Shaping a minibinder against a putative pre-16S rRNA nuclease

We start with a 63-residue minibinder that lays its second and third helices against its target, a putative pre-16S rRNA nuclease. Every structure here, and every gain, loss or tie, is a computational estimate rather than a measurement.

The target: MSALALDVGSKRIGVALGDPSETFAFPLPTIERTNLRADIARIRALVEEHGVRDLVVGDPLALDGTRKLAAERIDAFVAQLQSAIPVAIHRIDERMTSAQANKALLAADLSRERRKRSVDAFAAVLILESYQARRRRERERSS

The starting design: MKYLSDEEWYERMKRRILEEPPNRSLVFVLLYEEFIEGSPESEEEAAKRFLKIASAVVKELLQ

Co-folded model of the target and the binder:
Amino acid sequence: MSALALDVGSKRIGVALGDPSETFAFPLPTIERTNLRADIARIRALVEEHGVRDLVVGDPLALDGTRKLAAERIDAFVAQLQSAIPVAIHRIDERMTSAQANKALLAADLSRERRKRSVDAFAAVLILESYQARRRRERERSS
Amino acid sequence: MKYLSDEEWYERMKRRILEEPPNRSLVFVLLYEEFIEGSPESEEEAAKRFLKIASAVVKELLQ
């Protein structure tokens, strides 16, 4: 089964696609946001193209765990996804994923421009890896 | 500018993953960026080709 992870930001949405074995996560082109309806249509097209059965959305909690401004925007986005795309939607806590992505990319000695492009892709990949780890734990409980 | 063939990319991706990096997902992100820069087509078209090759590599490695 394939999952698609979304790192929903104000201007861009990072995208990653999982392999059928739920072992690897591949980056996809970042979506440049224009408007909600167009953004959802782009995601729906990816879902249809790749036979996606699960959408995974990062949950941008504040470091202290509060769900204020960013979480409210993500809640609204997820509601629109739910109404428009007939797949299961999961939320993954991403409080540390963007920081992890930036640190790893800086250590990889990439140019500033390349780092900017890679951050969204890597954040989406990390969200998907968290989901895949949860899936593995769920499978272990069922066996 | 010399572009790599699909077979050359397959072997390059496989070698990079087998070098056992601490974060294999970062390796795919870096390979993706290299692939896009080294491809003549649009990013969307190049991404489809990247997925085809990378999927074949992981399928082999999982066996």

Both helices cover a largely hydrophobic stretch of the target, from Thr23 to Pro29. Helix 2 also reaches the target's Phe122, Val125 and Glu129, and offers glutamates to its Arg114 and Arg117. Each mutant is made from the best design so far, which we call the parent.

Take Tyr32Arg, in helix 2, where the tyrosine rests on target Pro27. Scoring places its predicted binding below the parent's. The arginine touches target Pro27 and Pro29, but binder Glu43 leaves Pro29 and binder Arg24 loses its hydrogen bond to the target's Thr23 backbone. In this parent, a flat ring may suit the proline better.

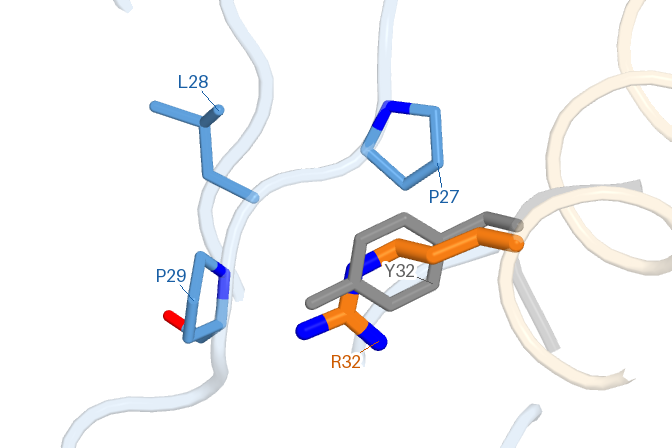
Tyr32Arg beside target Pro27, Leu28 and Pro29, with the old side chain gray, the new one orange and target residues blue. Dashes in these pictures mark polar contacts in a single prediction; the text goes by what most predictions agree on, which may be fewer bonds.

Leu26Phe with Val58Ala changes a helix 2 leucine lying on target Ala104 and Phe122, and a helix 3 valine lying on target Phe24 and Phe26. The model expects binding to hold, so the parent stays. The new ring adds target Leu105 and Ala108, while the alanine gives up target Phe26. Perhaps these cancel.

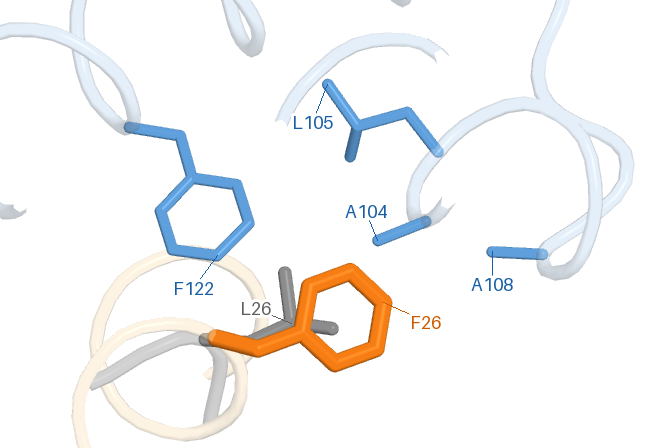
Leu26Phe among target Ala104, Leu105, Ala108 and Phe122.

Now pair Val58Ala with Asn23Arg, at a loop residue that grazes target Phe122. Against the parent, this mutant likely loses on predicted binding. The arginine finds no lasting partner and the alanine keeps both target rings. Binder Arg24 loses its hydrogen bond, but that also happens in the preceding tie, so the cause is unclear.

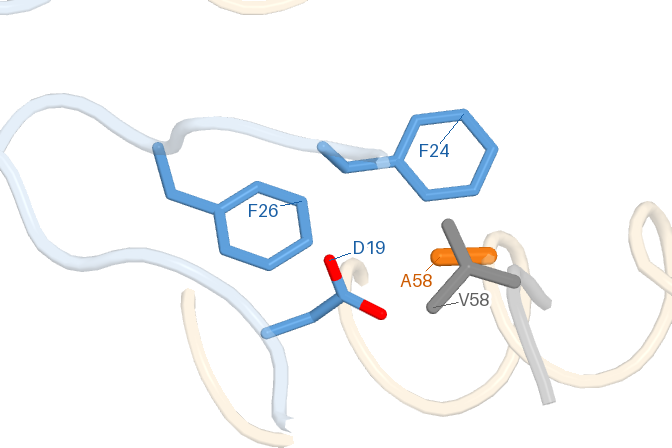
Val58Ala with target Asp19, Phe24 and Phe26.

In helix 2, Phe28Leu and Glu33Ser replace a ring against target Phe24 and Phe26 and a salt bridge to target Arg117. Scoring puts predicted binding above the parent's, and both mutations carry forward. The leucine keeps both aromatic partners, while the serine only brushes target Arg114, Arg117 and Ser118. Leucine may fit more comfortably, though we cannot divide the credit.

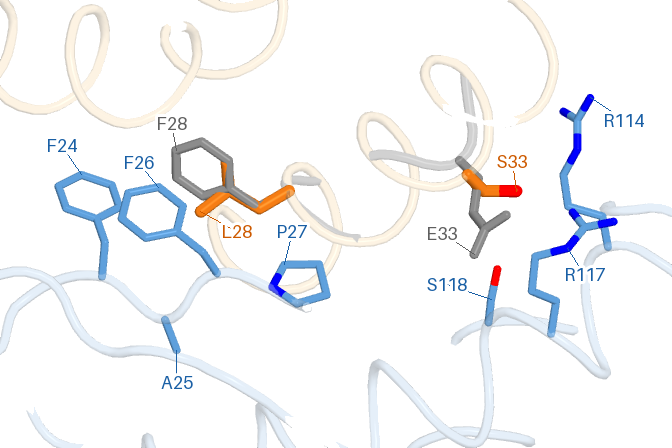
Phe28Leu and Glu33Ser with target Phe24, Phe26, Arg114 and Arg117.

In helix 3, Ala54Tyr and Val58Tyr enlarge two residues that sit on target Phe26, the valine also on Phe24. The model expects binding to fall sharply. Tyr54 stays on Phe26 and Tyr58 hydrogen-bonds to target Asp19 and Ser21, but binder Leu28 loses target Phe24 and binder Leu51 loses target Leu17. The added bulk probably disturbs the surrounding fit.

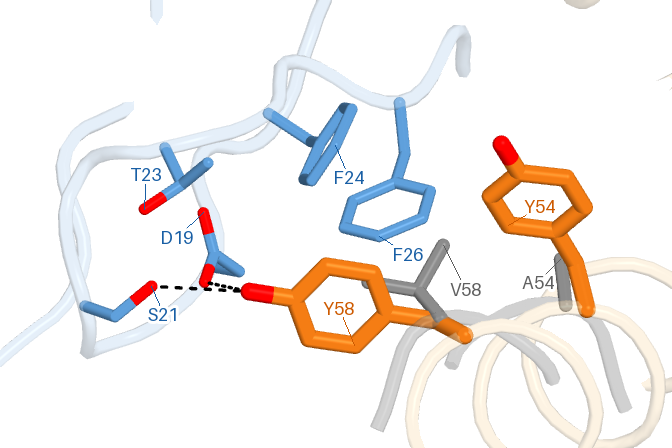
Ala54Tyr and Val58Tyr with target Asp19, Ser21, Phe24 and Phe26.

Leu28Tyr puts a ring where the binder's leucine meets target Phe24 and Phe26. The prediction is a likely heavy loss to the parent. The tyrosine trades target Phe26 for Ala25, suggesting that a long, polar-tipped ring cannot settle where leucine does.

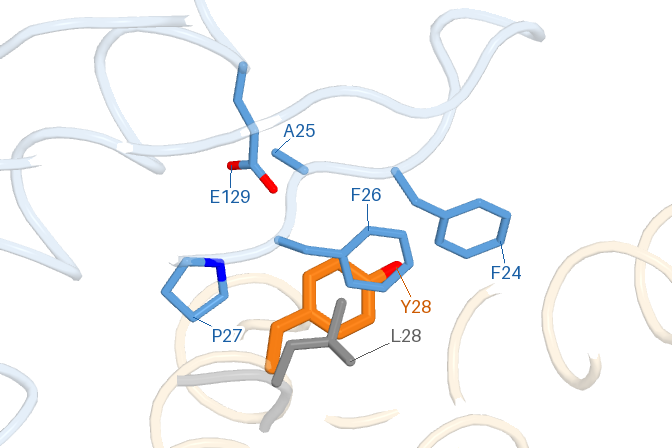
Leu28Tyr with target Phe24, Ala25 and Phe26.

Ile17Leu changes a helix 1 residue with no regular target contact, and comes with Glu34Asp, at a helix 2 glutamate that just reaches target Arg114. Computed binding comes out above the parent's, so both are kept. Asp34 forms a salt bridge with Arg114, while the new leucine stays clear of the target. The shorter acid may position its charge better, although neither mutation is tested alone.

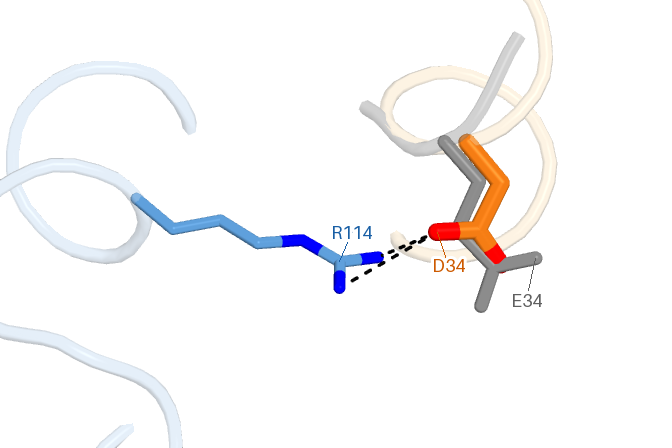
Glu34Asp with target Arg114.

Ser55Gln lengthens a helix 3 residue that skims target Phe26. The model expects binding to stay about the same. Glutamine does lie against the ring, but that contact apparently adds little, and we keep serine.

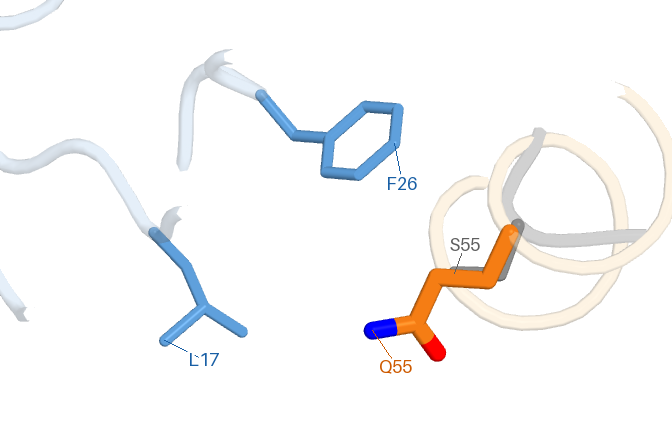
Ser55Gln with target Leu17 and Phe26.

Here is Tyr32Arg on the present parent, whose tyrosine touches target Pro27 and Leu28. It likely loses on predicted binding, by a wide margin. Arginine holds only Pro27, and binder Glu43 again leaves target Pro29, so thinner coverage of this stretch may contribute.

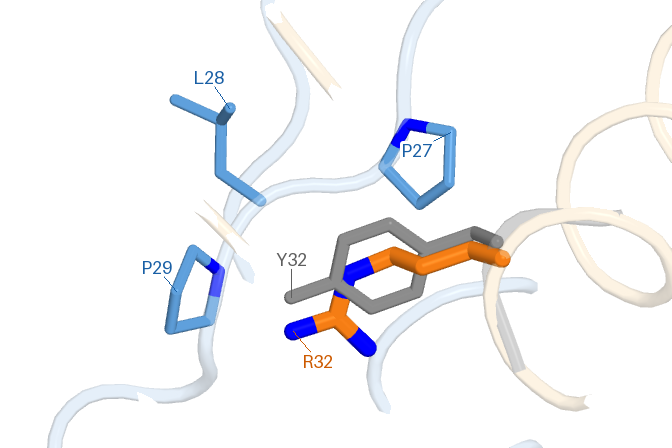
Tyr32Arg with target Pro27, Leu28 and Pro29.

Tyr32Leu replaces the same ring, while Glu37Asp shortens a helix 2 acid paired with target Arg117. Scoring places the mutant below the parent in modelled binding. The salt bridge survives and the leucine spans target Pro27 to Pro29, yet binder Val29 loses target Val125 and binder Leu62 loses target Thr23. Local gains may cost fit elsewhere.

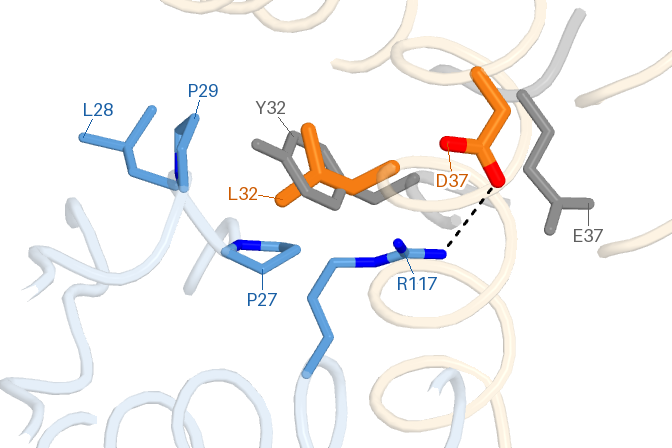
Tyr32Leu and Glu37Asp with target Pro27 to Pro29 and Arg117.

Tyr32Ile, also at that ring, comes with Ala47Tyr, at a helix 3 alanine against target Pro29. The model expects a steep fall in binding. Isoleucine keeps only target Pro27, and Tyr47 covers target Leu28 and Pro29 as binder Glu43 loses the latter. The missing ring, crowding at 47, or both could be responsible.

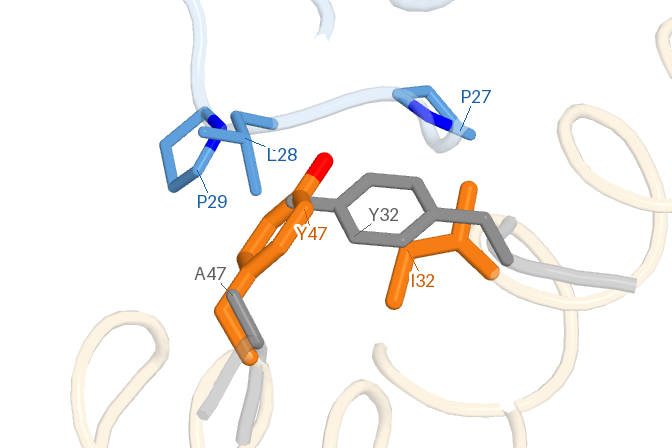
Tyr32Ile and Ala47Tyr with target Pro27, Leu28 and Pro29.

Tyr32Glu and Leu62Arg put charges in place of that tyrosine and of a helix 3 leucine covering target Thr23 and Phe24. Against the parent, the pair is predicted to lose badly. The glutamate touches only target Pro27, and the arginine abandons both partners for target Ser21. Charged groups are probably poor cover for these patches.

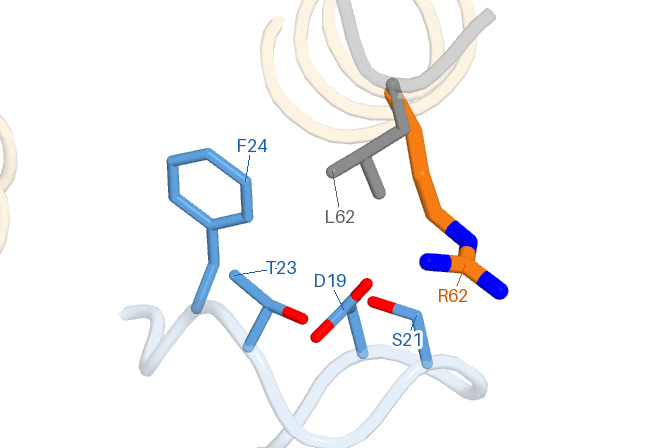
Leu62Arg with target Ser21, Thr23 and Phe24.

Ser25Gly removes the side chain of a helix 2 serine that hydrogen-bonds to target Glu129. Scoring puts its expected binding above the parent's, and it becomes the new parent. Glycine bonds to Glu129 through its backbone, binder Leu28 regains target Phe24, and binder Leu30 reaches target Ala108. Glycine usually costs a helix stability, but here it may allow a closer approach.

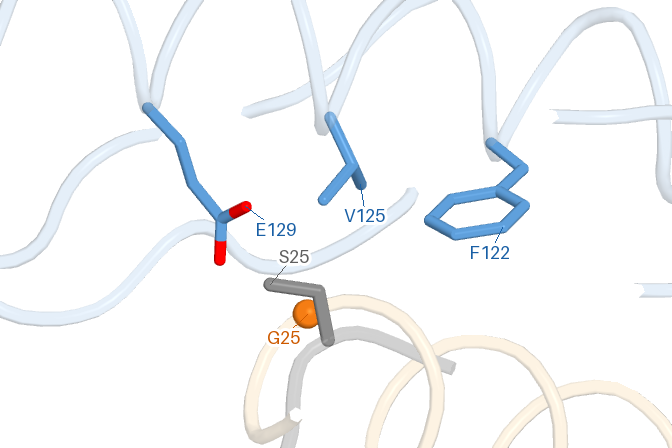
Ser25Gly with target Phe122, Val125 and Glu129.

Ala47Glu swaps the methyl group against target Pro29 for an acid. The model expects binding to drop a long way. The glutamate still touches Pro29, but binder Glu43 no longer does, and binder Arg24 loses its bond to target Thr23. Taken with the tyrosine tried here, this suggests a site with little room.

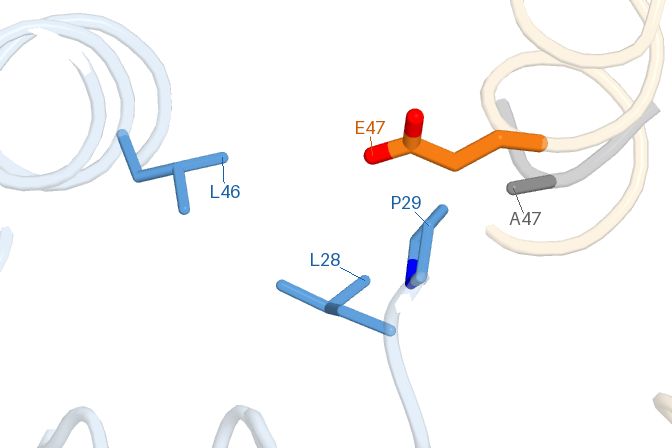
Ala47Glu with target Leu28, Pro29 and Leu46.

Now combine Tyr32Arg and Val58Ala, where the tyrosine currently touches just target Pro27 and the valine target Phe24 and Phe26. The prediction is a likely tie, leaving the parent in place. Both residues keep their partners, and binder Leu61 picks up target Phe24. Binder Glu43 leaves target Pro29 here too, so that loss is not always costly. The changed parent or the alanine might accommodate the arginine; the contacts don't say which.

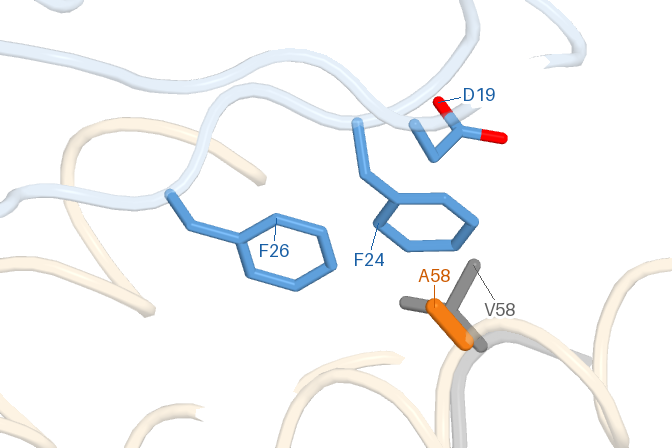
Val58Ala with target Asp19, Phe24 and Phe26.

Glu37Asp and Ser55Gln alter the acid now paired with target Arg114 and the serine at the edge of target Phe26. Computed binding is level with the parent's, and neither is kept. Aspartate switches to target Arg117 and glutamine leans on Phe26, so either arginine may serve as a partner.

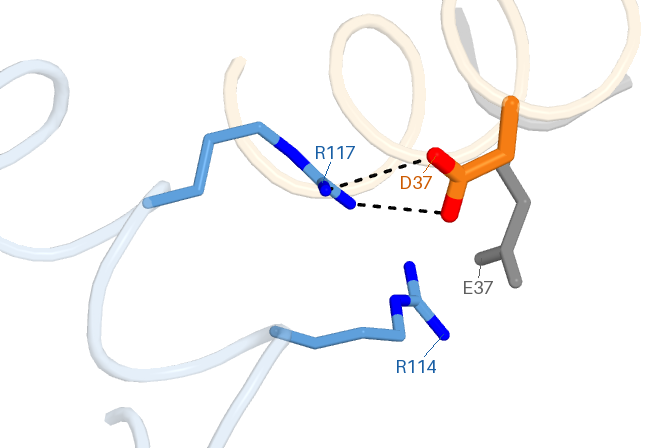
Glu37Asp with target Arg114 and Arg117.

Leu28Tyr and Glu43Phe replace the leucine on target Phe24 and Phe26 and the helix 3 glutamate on target Pro29. The model expects much weaker binding. All those contacts persist, and the tyrosine adds target Ala25. The contacts don't explain the fall, though it echoes Leu28Tyr alone.

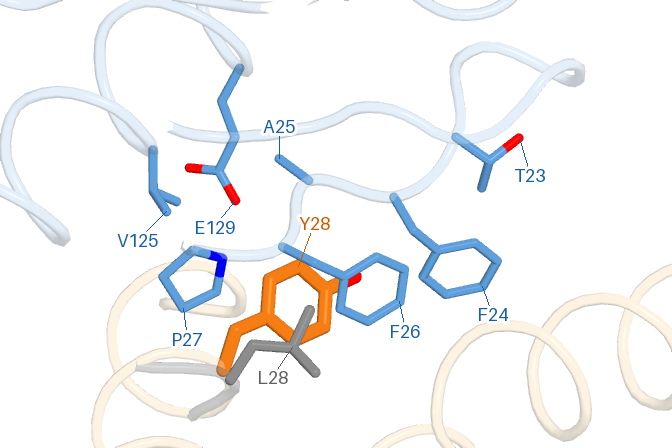
Leu28Tyr with target Phe24, Ala25 and Phe26.

Gly38Asn, at a helix 2 position with no settled target partner, joins Val58Ala over target Phe24 and Phe26. This mutant likely ties on predicted binding, and the parent stands. Asparagine finds no partner either, while alanine keeps both rings, so a small side chain seems sufficient at 58.

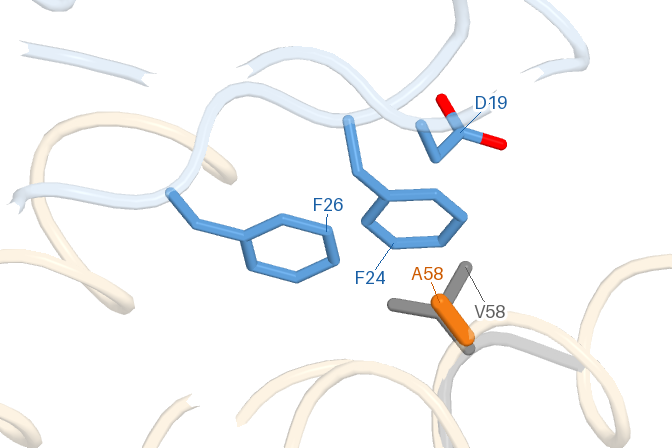
Val58Ala beside target Asp19, Phe24 and Phe26.

Glu37Asp with Ala47Glu changes the acid on target Arg114 and the alanine on target Pro29. Scoring places predicted binding far below the parent's. Aspartate bridges both target Arg114 and Arg117, while Glu47 touches Pro29 and binder Glu43 loses it. Ala47Glu is the probable cause, since it does similar damage alone.

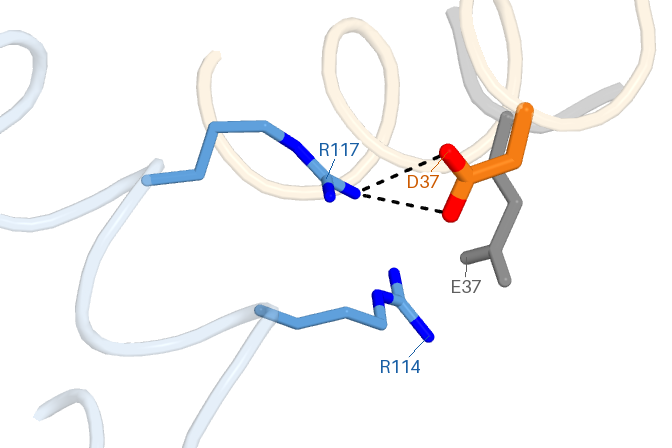
Glu37Asp beside target Arg114 and Arg117.

The best design overall carries Ile17Leu, Ser25Gly, Phe28Leu, Glu33Ser and Glu34Asp. It is predicted to bind far better than the start, with a confidently modelled interface.

Its sequence: MKYLSDEEWYERMKRRLLEEPPNRGLVLVLLYSDFIEGSPESEEEAAKRFLKIASAVVKELLQ

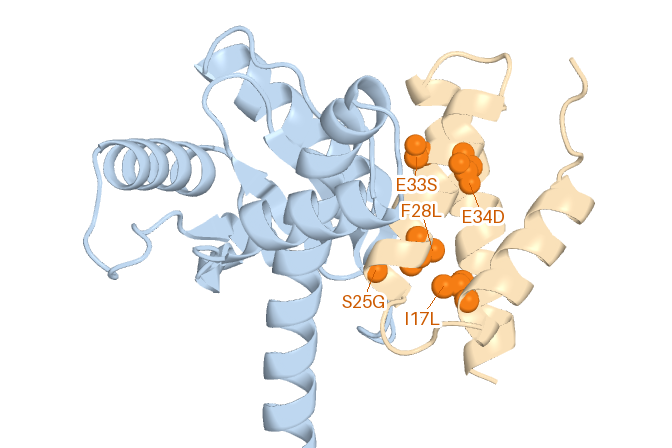
The whole final complex, with the target pale blue, the binder pale orange and side chains that differ from the start as orange spheres.

So what does this target want? Over its Phe24 and Phe26, the predictions favor small to medium hydrophobic side chains: the binder's Leu28, Leu51, Ala54, Val58 and Leu62. Binder Leu26, Val29 and Leu30 cover a second patch that includes target Ala104, Leu110, Phe122 and Val125. Glycine is favored at binder position 25, facing target Glu129, as is alanine at 47, against target Pro29. Tyrosine is the safest choice at 32, over target Pro27. Around target Arg114, the favored design offers a hydrogen bond from Ser33 and salt bridges from Asp34 and Glu37.

On the binder, the predictions disfavor tyrosine at 28, larger residues at 47, paired tyrosines at 54 and 58, and charges placed together at 32 and 62. Extra contacts alone are a poor guide, because several bulkier mutants touch new parts of the target and are still predicted to bind less well.